The starting design was a 91-residue helical minibinder that sat with its second and third helices against a bacterial TIR domain-containing protein. All structures here were computed, and every statement about binding rests on a prediction for the interface, not on a measurement.

Target sequence: MSEGLADCKLFLFFVSKNSLASKMVELEWQNAVIKATQGKTKIVPVKVDDCMMPPILLQTLYIDLFGQGLDVALRQVLDVAQGNNTFKAGPQEFNNIRAYAYEKDDSIIVECQAAHFLEPMSHYVIVVDNKEEDISFKCTSDTMCIQGFNSNVAMNDGSFINGILIGVDRGTTPAFPVVTSLTSRNGQQVRVSGVLHKKSLTEWRYVPFALGPART

Starting design: NLEKEIKKAEKEIKKYKKEIKKLAKQVKKKNPDLKGDDIDDDDFDSQAFLNALLNDPKLNKKDMKTLVKIFLLKVSVAALEDRVEELKKKQ

Folding the sequences together gives this model.
Amino acid sequence: MSEGLADCKLFLFFVSKNSLASKMVELEWQNAVIKATQGKTKIVPVKVDDCMMPPILLQTLYIDLFGQGLDVALRQVLDVAQGNNTFKAGPQEFNNIRAYAYEKDDSIIVECQAAHFLEPMSHYVIVVDNKEEDISFKCTSDTMCIQGFNSNVAMNDGSFINGILIGVDRGTTPAFPVVTSLTSRNGQQVRVSGVLHKKSLTEWRYVPFALGPART
Amino acid sequence: NLEKEIKKAEKEIKKYKKEIKKLAKQVKKKNPDLKGDDIDDDDFDSQAFLNALLNDPKLNKKDMKTLVKIFLLKVSVAALEDRVEELKKKQ
């Protein structure tokens, strides 16, 4: 392992605000950059938060997990790791996020939880059948979040939805879901029909959705 | 309660580190020519392990998916460690 690492052809590593501050991680990728300039090592940085990429890493092709989402980044990592295998046309879906809706203390709780790994893009739309005036909502897992109600959003299949946008500036993990509380303003039943997850800058997709709390 | 949240994150970190070691053992079993790896050691360098295997010409394509899982678990551990530090600052 020790001398084999120094001679590796491919060096895959994540880049974040905190990993850039780590002396040990810094030494590893700086050594890989030196070998890349010598033609000995191909470096593949993977950006996982909104960090400022070091200029020398900007000179390489990096995988933008934060900006492009887990599904795109996973395909890119596999392609690089497999040495130029052609991806199939269209995105390969990886459903890391699961959504759950259940009653608690006169509210409906909607949890967006990662099933396996960190999900760095934490923007969700809670799809409801209610009108904006009939419900109130609040993200309860995070003090600072983007939230808003959108009425009559046209979907690509020709249907229309009402949706509550919830966005937080952190990753979603199995231990730390994004949690939203929905409450009726006038006694009407709160009706949650699904959750959309932002898969990229331009794509939103339904995630697996279940009634009841997540099984542990 | 911040103390319970910190313990929850620390338990999850430990779970993921164990899963990384489990997956590393699975890949090493299929790639027995690797040397110098002490996967059970507390100082196991999963980054070095990952990169050594990505450069192994005998690497099985099924093992590529496992190596990506190891990478994703490493990212998850880093994110949870950041969360622990954030929660400790609020104490």

On binder helix 2, Gln47, Asn51 and Asn55 hydrogen-bonded to the backbone of a target strand, between Lys9 and Leu12. On helix 3, Val68, Phe71, Leu72 and Val75 covered hydrophobic target residues, including Phe14, Leu70 and Leu74. Farther along, binder Ser76 and Ala79 met target Leu118. Each trial altered the working design, meaning the best one up to that point.

Trial 1 changed Lys8 to Arg and Leu73 to Ile, and the variant ranked about the same as the start. Neither side chain at position 8 held a target contact. In a shifted pose, binder Ile73 and Lys69 reached target Leu70, while binder Phe71 left target Phe14. Gain and loss may have cancelled, and the changes were not kept.

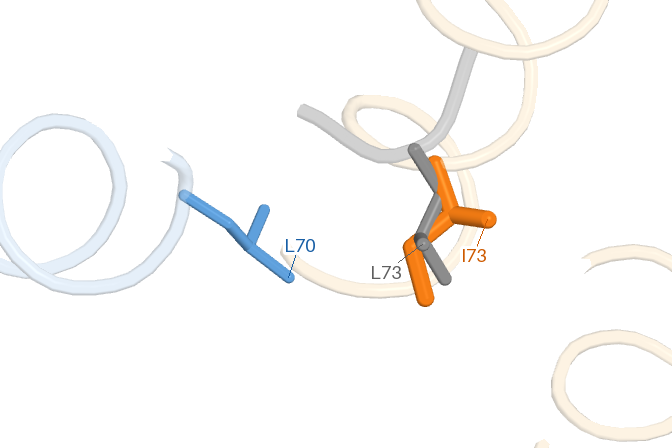
Binder Leu73 to Ile beside target Leu70, with the old binder laid onto the new pose, the old side chain gray, the new one orange and the target blue. In every panel, a dashed line is a polar contact in that particular model; the text counts only contacts that most of the models share.

Trial 2 changed Phe49 to Tyr and Ala79 to Tyr, and predicted affinity decreased. Binder Phe49 had no lasting contact, whereas Ala79 had rested against target Leu118. A tyrosine ring may have been too bulky there, but the variant could not be placed reliably on the target.

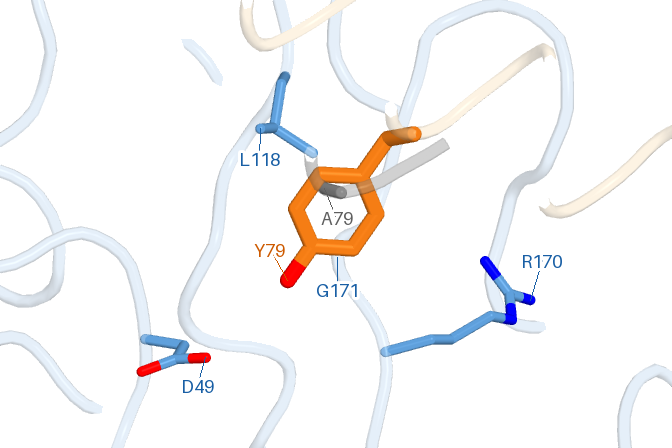
Binder Ala79 to Tyr, with target Asp49, Leu118, Arg170 and Gly171.

In trial 3, Gly36 to Leu and Lys65 to Leu gave a design predicted to bind worse. Binder Gly36 lay in a loop without a steady target partner, and Lys65 only grazed target Leu78. The new pose was uncertain, and those sparse contacts did not explain the decline.

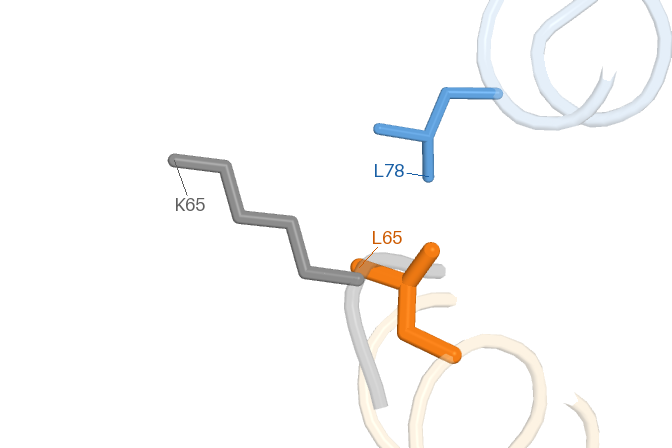
Binder Lys65 to Leu, with target Leu78.

Trial 4 paired Asp37 to Ser with Leu72 to Phe and ranked lower. Binder Asp37 was a loop residue outside the interface, but Leu72 had nestled against target Leu70 and Phe117. Phenylalanine is also hydrophobic, though its rigid ring may have fitted poorly. No dependable pose emerged to check this.

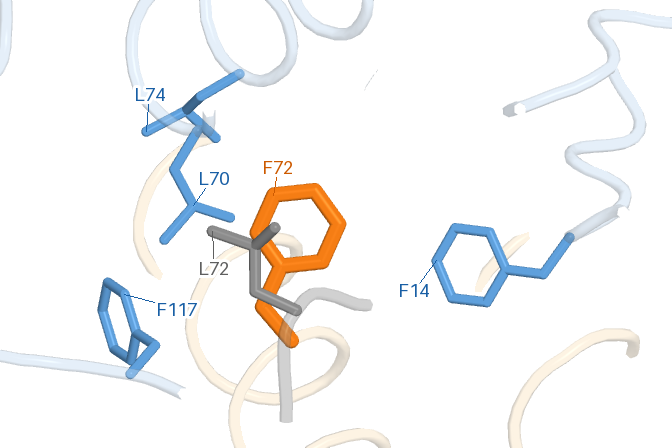
Binder Leu72 to Phe, with target Phe14, Leu70, Leu74 and Phe117.

Trial 5, Glu5 to Gln and Lys35 to Gly, left predicted affinity essentially unchanged. The pose moved, and binder position 5 lost a faint touch on target Phe176, while position 35 had no steady contact before or after. Both seemed peripheral, and the start remained the working design.

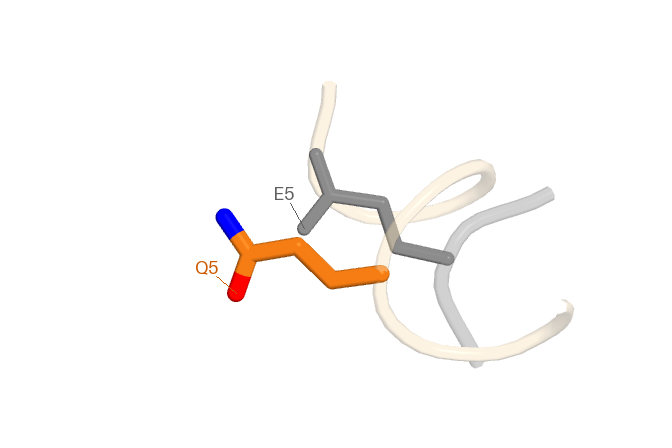
Binder Glu5 to Gln, with the old binder laid onto the new pose and no target residue near enough to draw.

With Tyr16 to Met and Ser76 to Asp, trial 6 was predicted to bind worse. Binder Tyr16 had brushed target His116 and Pro174, and Ser76 had hydrogen-bonded to the backbone of target Leu118. Aspartate adds a charge and cannot donate a hydrogen bond as serine can, which may have mattered, although the variant's placement was unreliable.

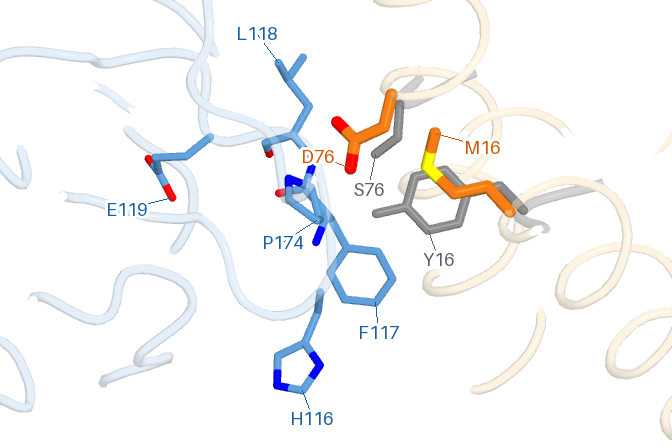
Binder Tyr16 to Met and Ser76 to Asp, laid onto the earlier pose, with target His116, Phe117, Leu118, Glu119 and Pro174.

Trial 7 changed Ala48 to His and Lys65 to Leu, and it ranked lower. Binder Ala48 had made no regular contact, and Lys65 only a marginal one with target Leu78. As in trial 3, no clear pose formed. That cast suspicion on the shared leucine, though it was never tried alone.

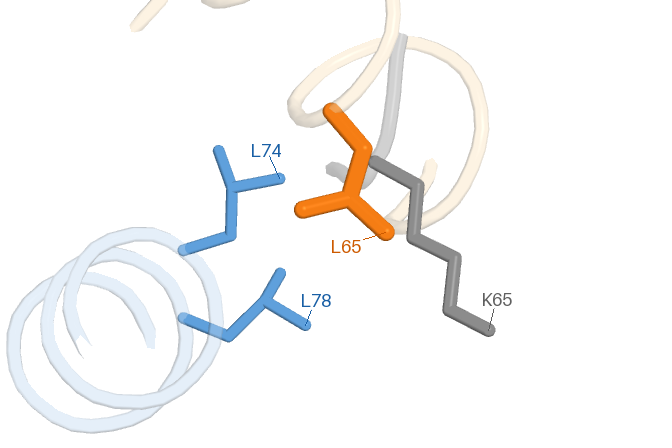
Binder Lys65 to Leu, with target Leu74 and Leu78.

In trial 8, Asp45 to Gly and Ala79 to Val decreased predicted affinity. Removing binder Asp45 should have eased repulsion from target Glu28, but glycine also loosens a loop. Valine, like the earlier tyrosine, added bulk where binder Ala79 had met target Leu118. With the pose unresolved, either change could have been responsible.

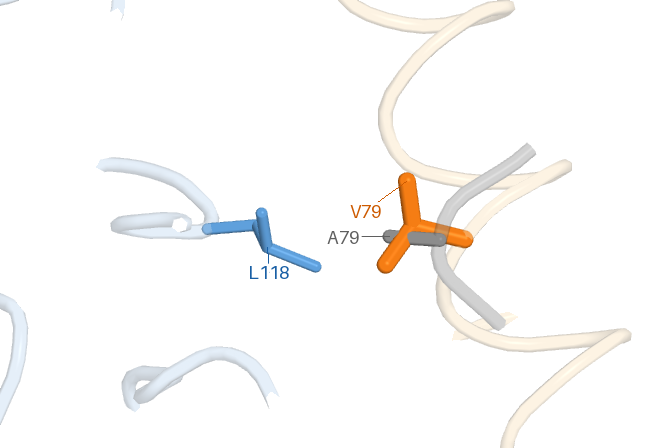
Binder Ala79 to Val, with target Leu118.

Trial 9 combined Met64 to His with Val75 to Leu and was predicted to bind worse. Binder Met64 had lightly touched target Leu78 and Ala81, and Val75 had sat against target Phe14 and Val48. Histidine may have been too polar for the first patch, or leucine too large for the second; the model offered no trustworthy pose.

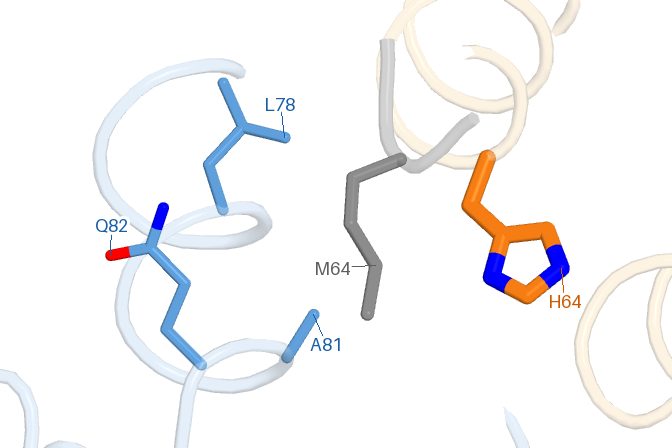
Binder Met64 to His, with target Leu78, Ala81 and Gln82.

Trial 10 changed Ser76 to Thr and Asp82 to Glu and ranked about level with the working design. Binder Thr76 lacked serine's bond to target Leu118 and just reached target Leu65. Binder Glu82 leaned on target Asn18 instead of hydrogen-bonding to it, and approached the like charge of target Asp49. The shifted pose also cost binder Gln47 its backbone bond. These losses did not explain the unchanged rank, and neither change was kept.

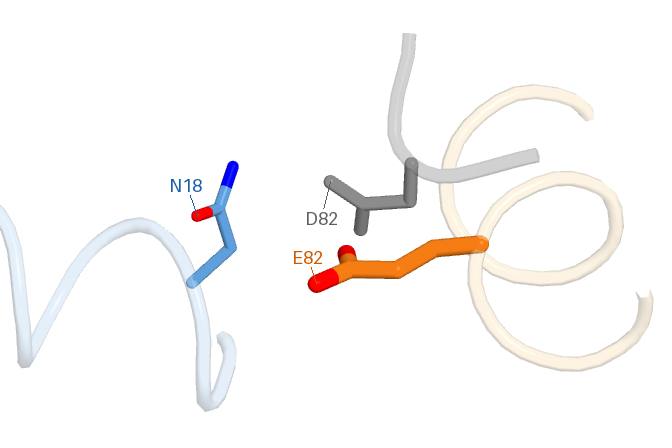
Binder Asp82 to Glu, with target Asn18.

Trial 11 changed Ala48 to Pro and Phe71 to Ala, and predicted affinity increased greatly. Neither new residue held a target contact, but the pose shifted. Target Phe14, formerly against the binder's Phe71 ring, now met binder Ser46, and its backbone hydrogen-bonded to binder Gln47. Binder Leu50 settled onto target Leu12. In exchange, Gln47 and Asn55 gave up their bonds to target Leu12 and Lys9, respectively. Removing the ring plausibly let helix 2 seat better along the strand, though this trial could not separate the changes. Both entered the working design.

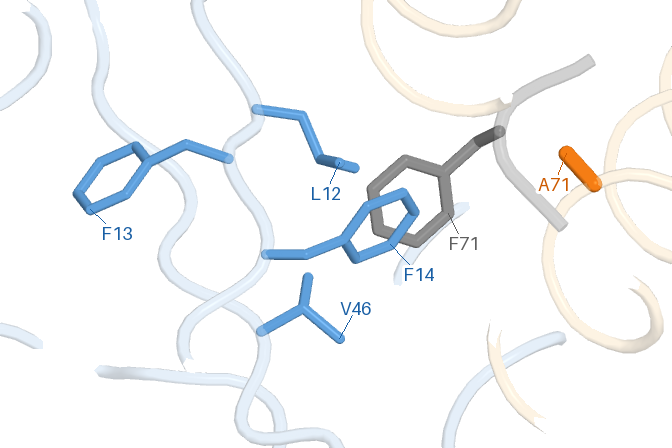
Binder Phe71 to Ala, with target Leu12, Phe13, Phe14 and Val46.

Trial 12, Gln47 to Val and Lys65 to Ile, ranked far lower than the new working design. Binder Val47 still touched target Phe14, but lost target Phe13 and had no amide to bond with the backbone. Binder Lys65 had lain across target Leu74 and Leu78, whereas the shorter isoleucine reached only Leu78. Binder Ser46 and Met64 also lost their packing, so both helices appeared to suffer.

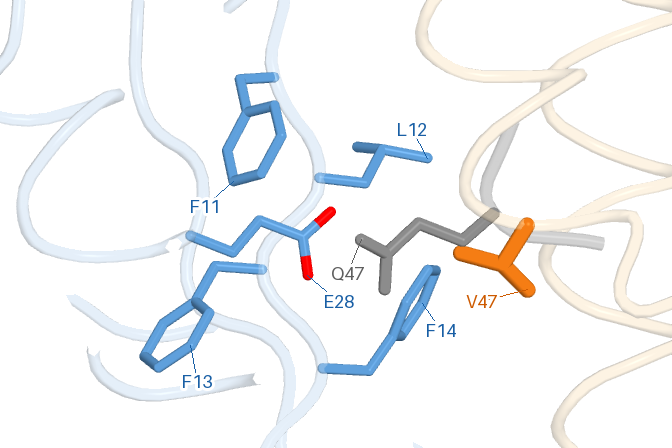
Binder Gln47 to Val, with target Phe11, Leu12, Phe13, Phe14 and Glu28.

Trial 13 changed Ala9 to Leu and Ala71 back to Phe, giving a design predicted to bind far worse. Neither residue engaged the target steadily, yet the pose moved, and binder Ser46, Gln47 and Leu54 came away from target Phe14, Phe13 and Val77, respectively. Since Pro48 was still present, this suggested that a small residue at 71 mattered, although an effect of Leu9 could not be excluded.

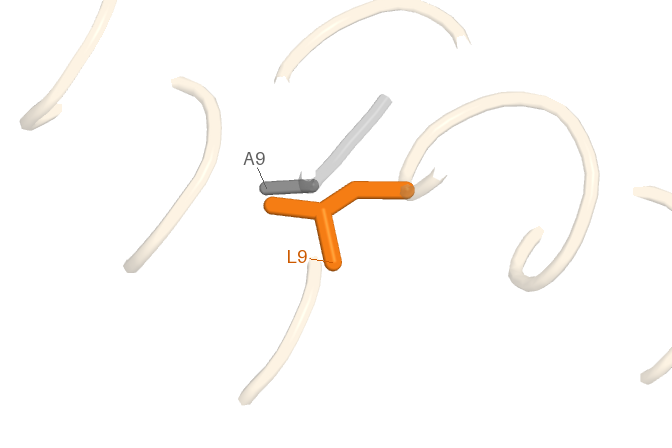
Binder Ala9 to Leu, with no target residue near enough to draw.

In trial 14, Gln47 to Val and Asp82 to His decreased predicted affinity sharply. Binder position 47 again lost target Phe13 and the bond to the Phe14 backbone, and binder Ser46 again lost its contact. Binder His82 touched target Asn18 without aspartate's hydrogen bond. The losses shared with trial 12 pointed to glutamine as an anchor, though neither trial isolated it.

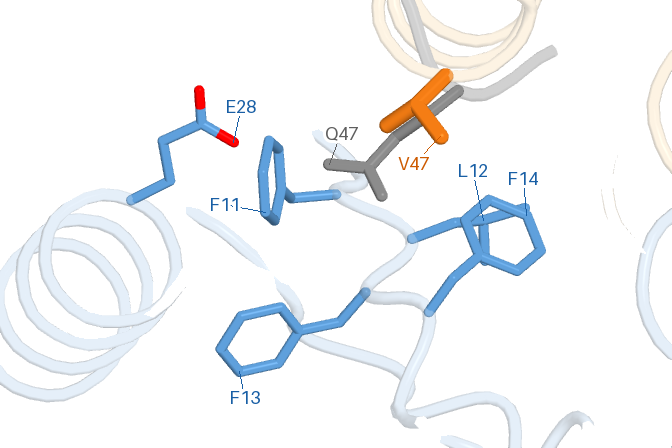
Binder Gln47 to Val, shown with target Phe11 through Phe14 and Glu28.

Trial 15 changed Pro48 back to Ala and Val68 to Ile, and it ranked higher. Binder position 48 still had no steady contact. Binder Ile68 kept valine's contacts with target Leu74 and Val77 and extended to Leu78, while binder Leu54 gained target Ala81. The extra carbon may have filled this hydrophobic surface better, and alanine may have steadied helix 2. Both changes were carried forward.

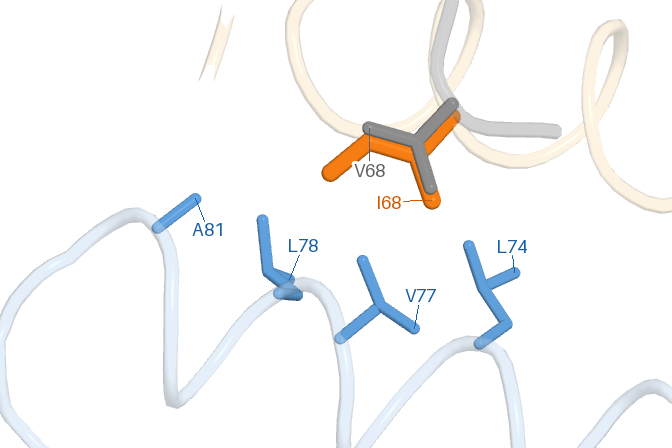
Binder Val68 to Ile, with target Leu74, Val77, Leu78 and Ala81.

With Asn55 to Leu and Ile68 back to Val, trial 16 was predicted to bind much worse. Binder Leu55 could not replace asparagine's hydrogen bond to the backbone of target Leu10 and hardly reached that residue. Binder Val68 retained only target Leu74. As the pose shifted, binder Leu54 picked up target Lys9, but Gln47 lost its hold on target Phe13 and Phe14. Either change may have unseated the binder, and both were discarded.

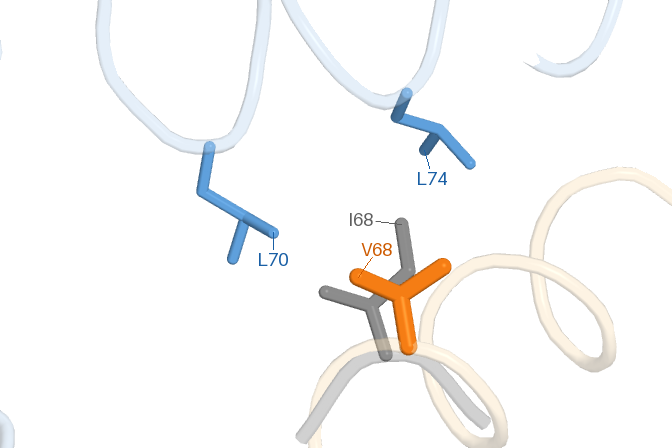
Binder Ile68 to Val, with the old binder laid onto the new pose, beside target Leu70 and Leu74.

The best design overall came from trial 15 and was predicted to bind far better than the start. It differed only by Val68 to Ile and Phe71 to Ala, so the gain did not require Pro48.

Final design: NLEKEIKKAEKEIKKYKKEIKKLAKQVKKKNPDLKGDDIDDDDFDSQAFLNALLNDPKLNKKDMKTLIKIALLKVSVAALEDRVEELKKKQ

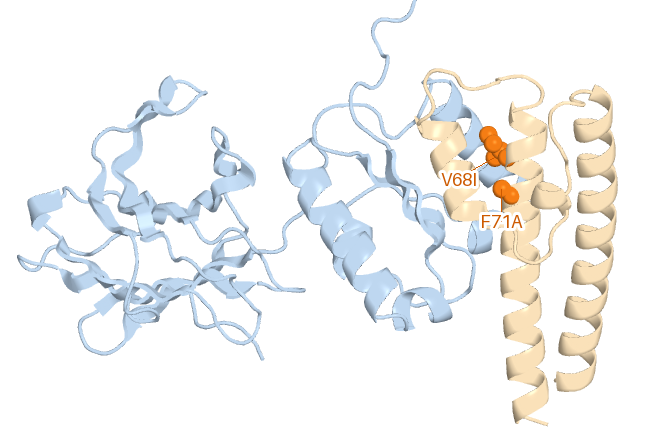
The final complex, with the target pale blue, the binder pale orange and the side chains from Val68 to Ile and Phe71 to Ala as orange spheres.

The predictions favored a binder that gripped two target surfaces, as in the confidently modelled final interface. Along the strand, they favored amide side chains at binder Gln47, Asn51 and Asn55, bonding to the backbone of target Phe14, Leu12 and Leu10, with binder Ser46, Leu50 and Leu54 packed alongside. On the target helix from Leu70 to Ala81, they favored aliphatic packing by binder Met64, Ile68, Leu72 and Leu73, helped by the long side chains of Lys65 and Lys69. Binder Val75 covered target Phe14 and Val48, while binder Asp82 hydrogen-bonded to target Asn18 and binder Glu86 formed a salt bridge with target Lys17.

Because changes came in pairs, preferences at single positions remained inferences. Within that limit, the predictions favored keeping binder position 71 small, and avoiding hydrophobic replacements for Gln47 or Asn55, branched replacements for Lys65, and extra bulk at 72, 75 or 79.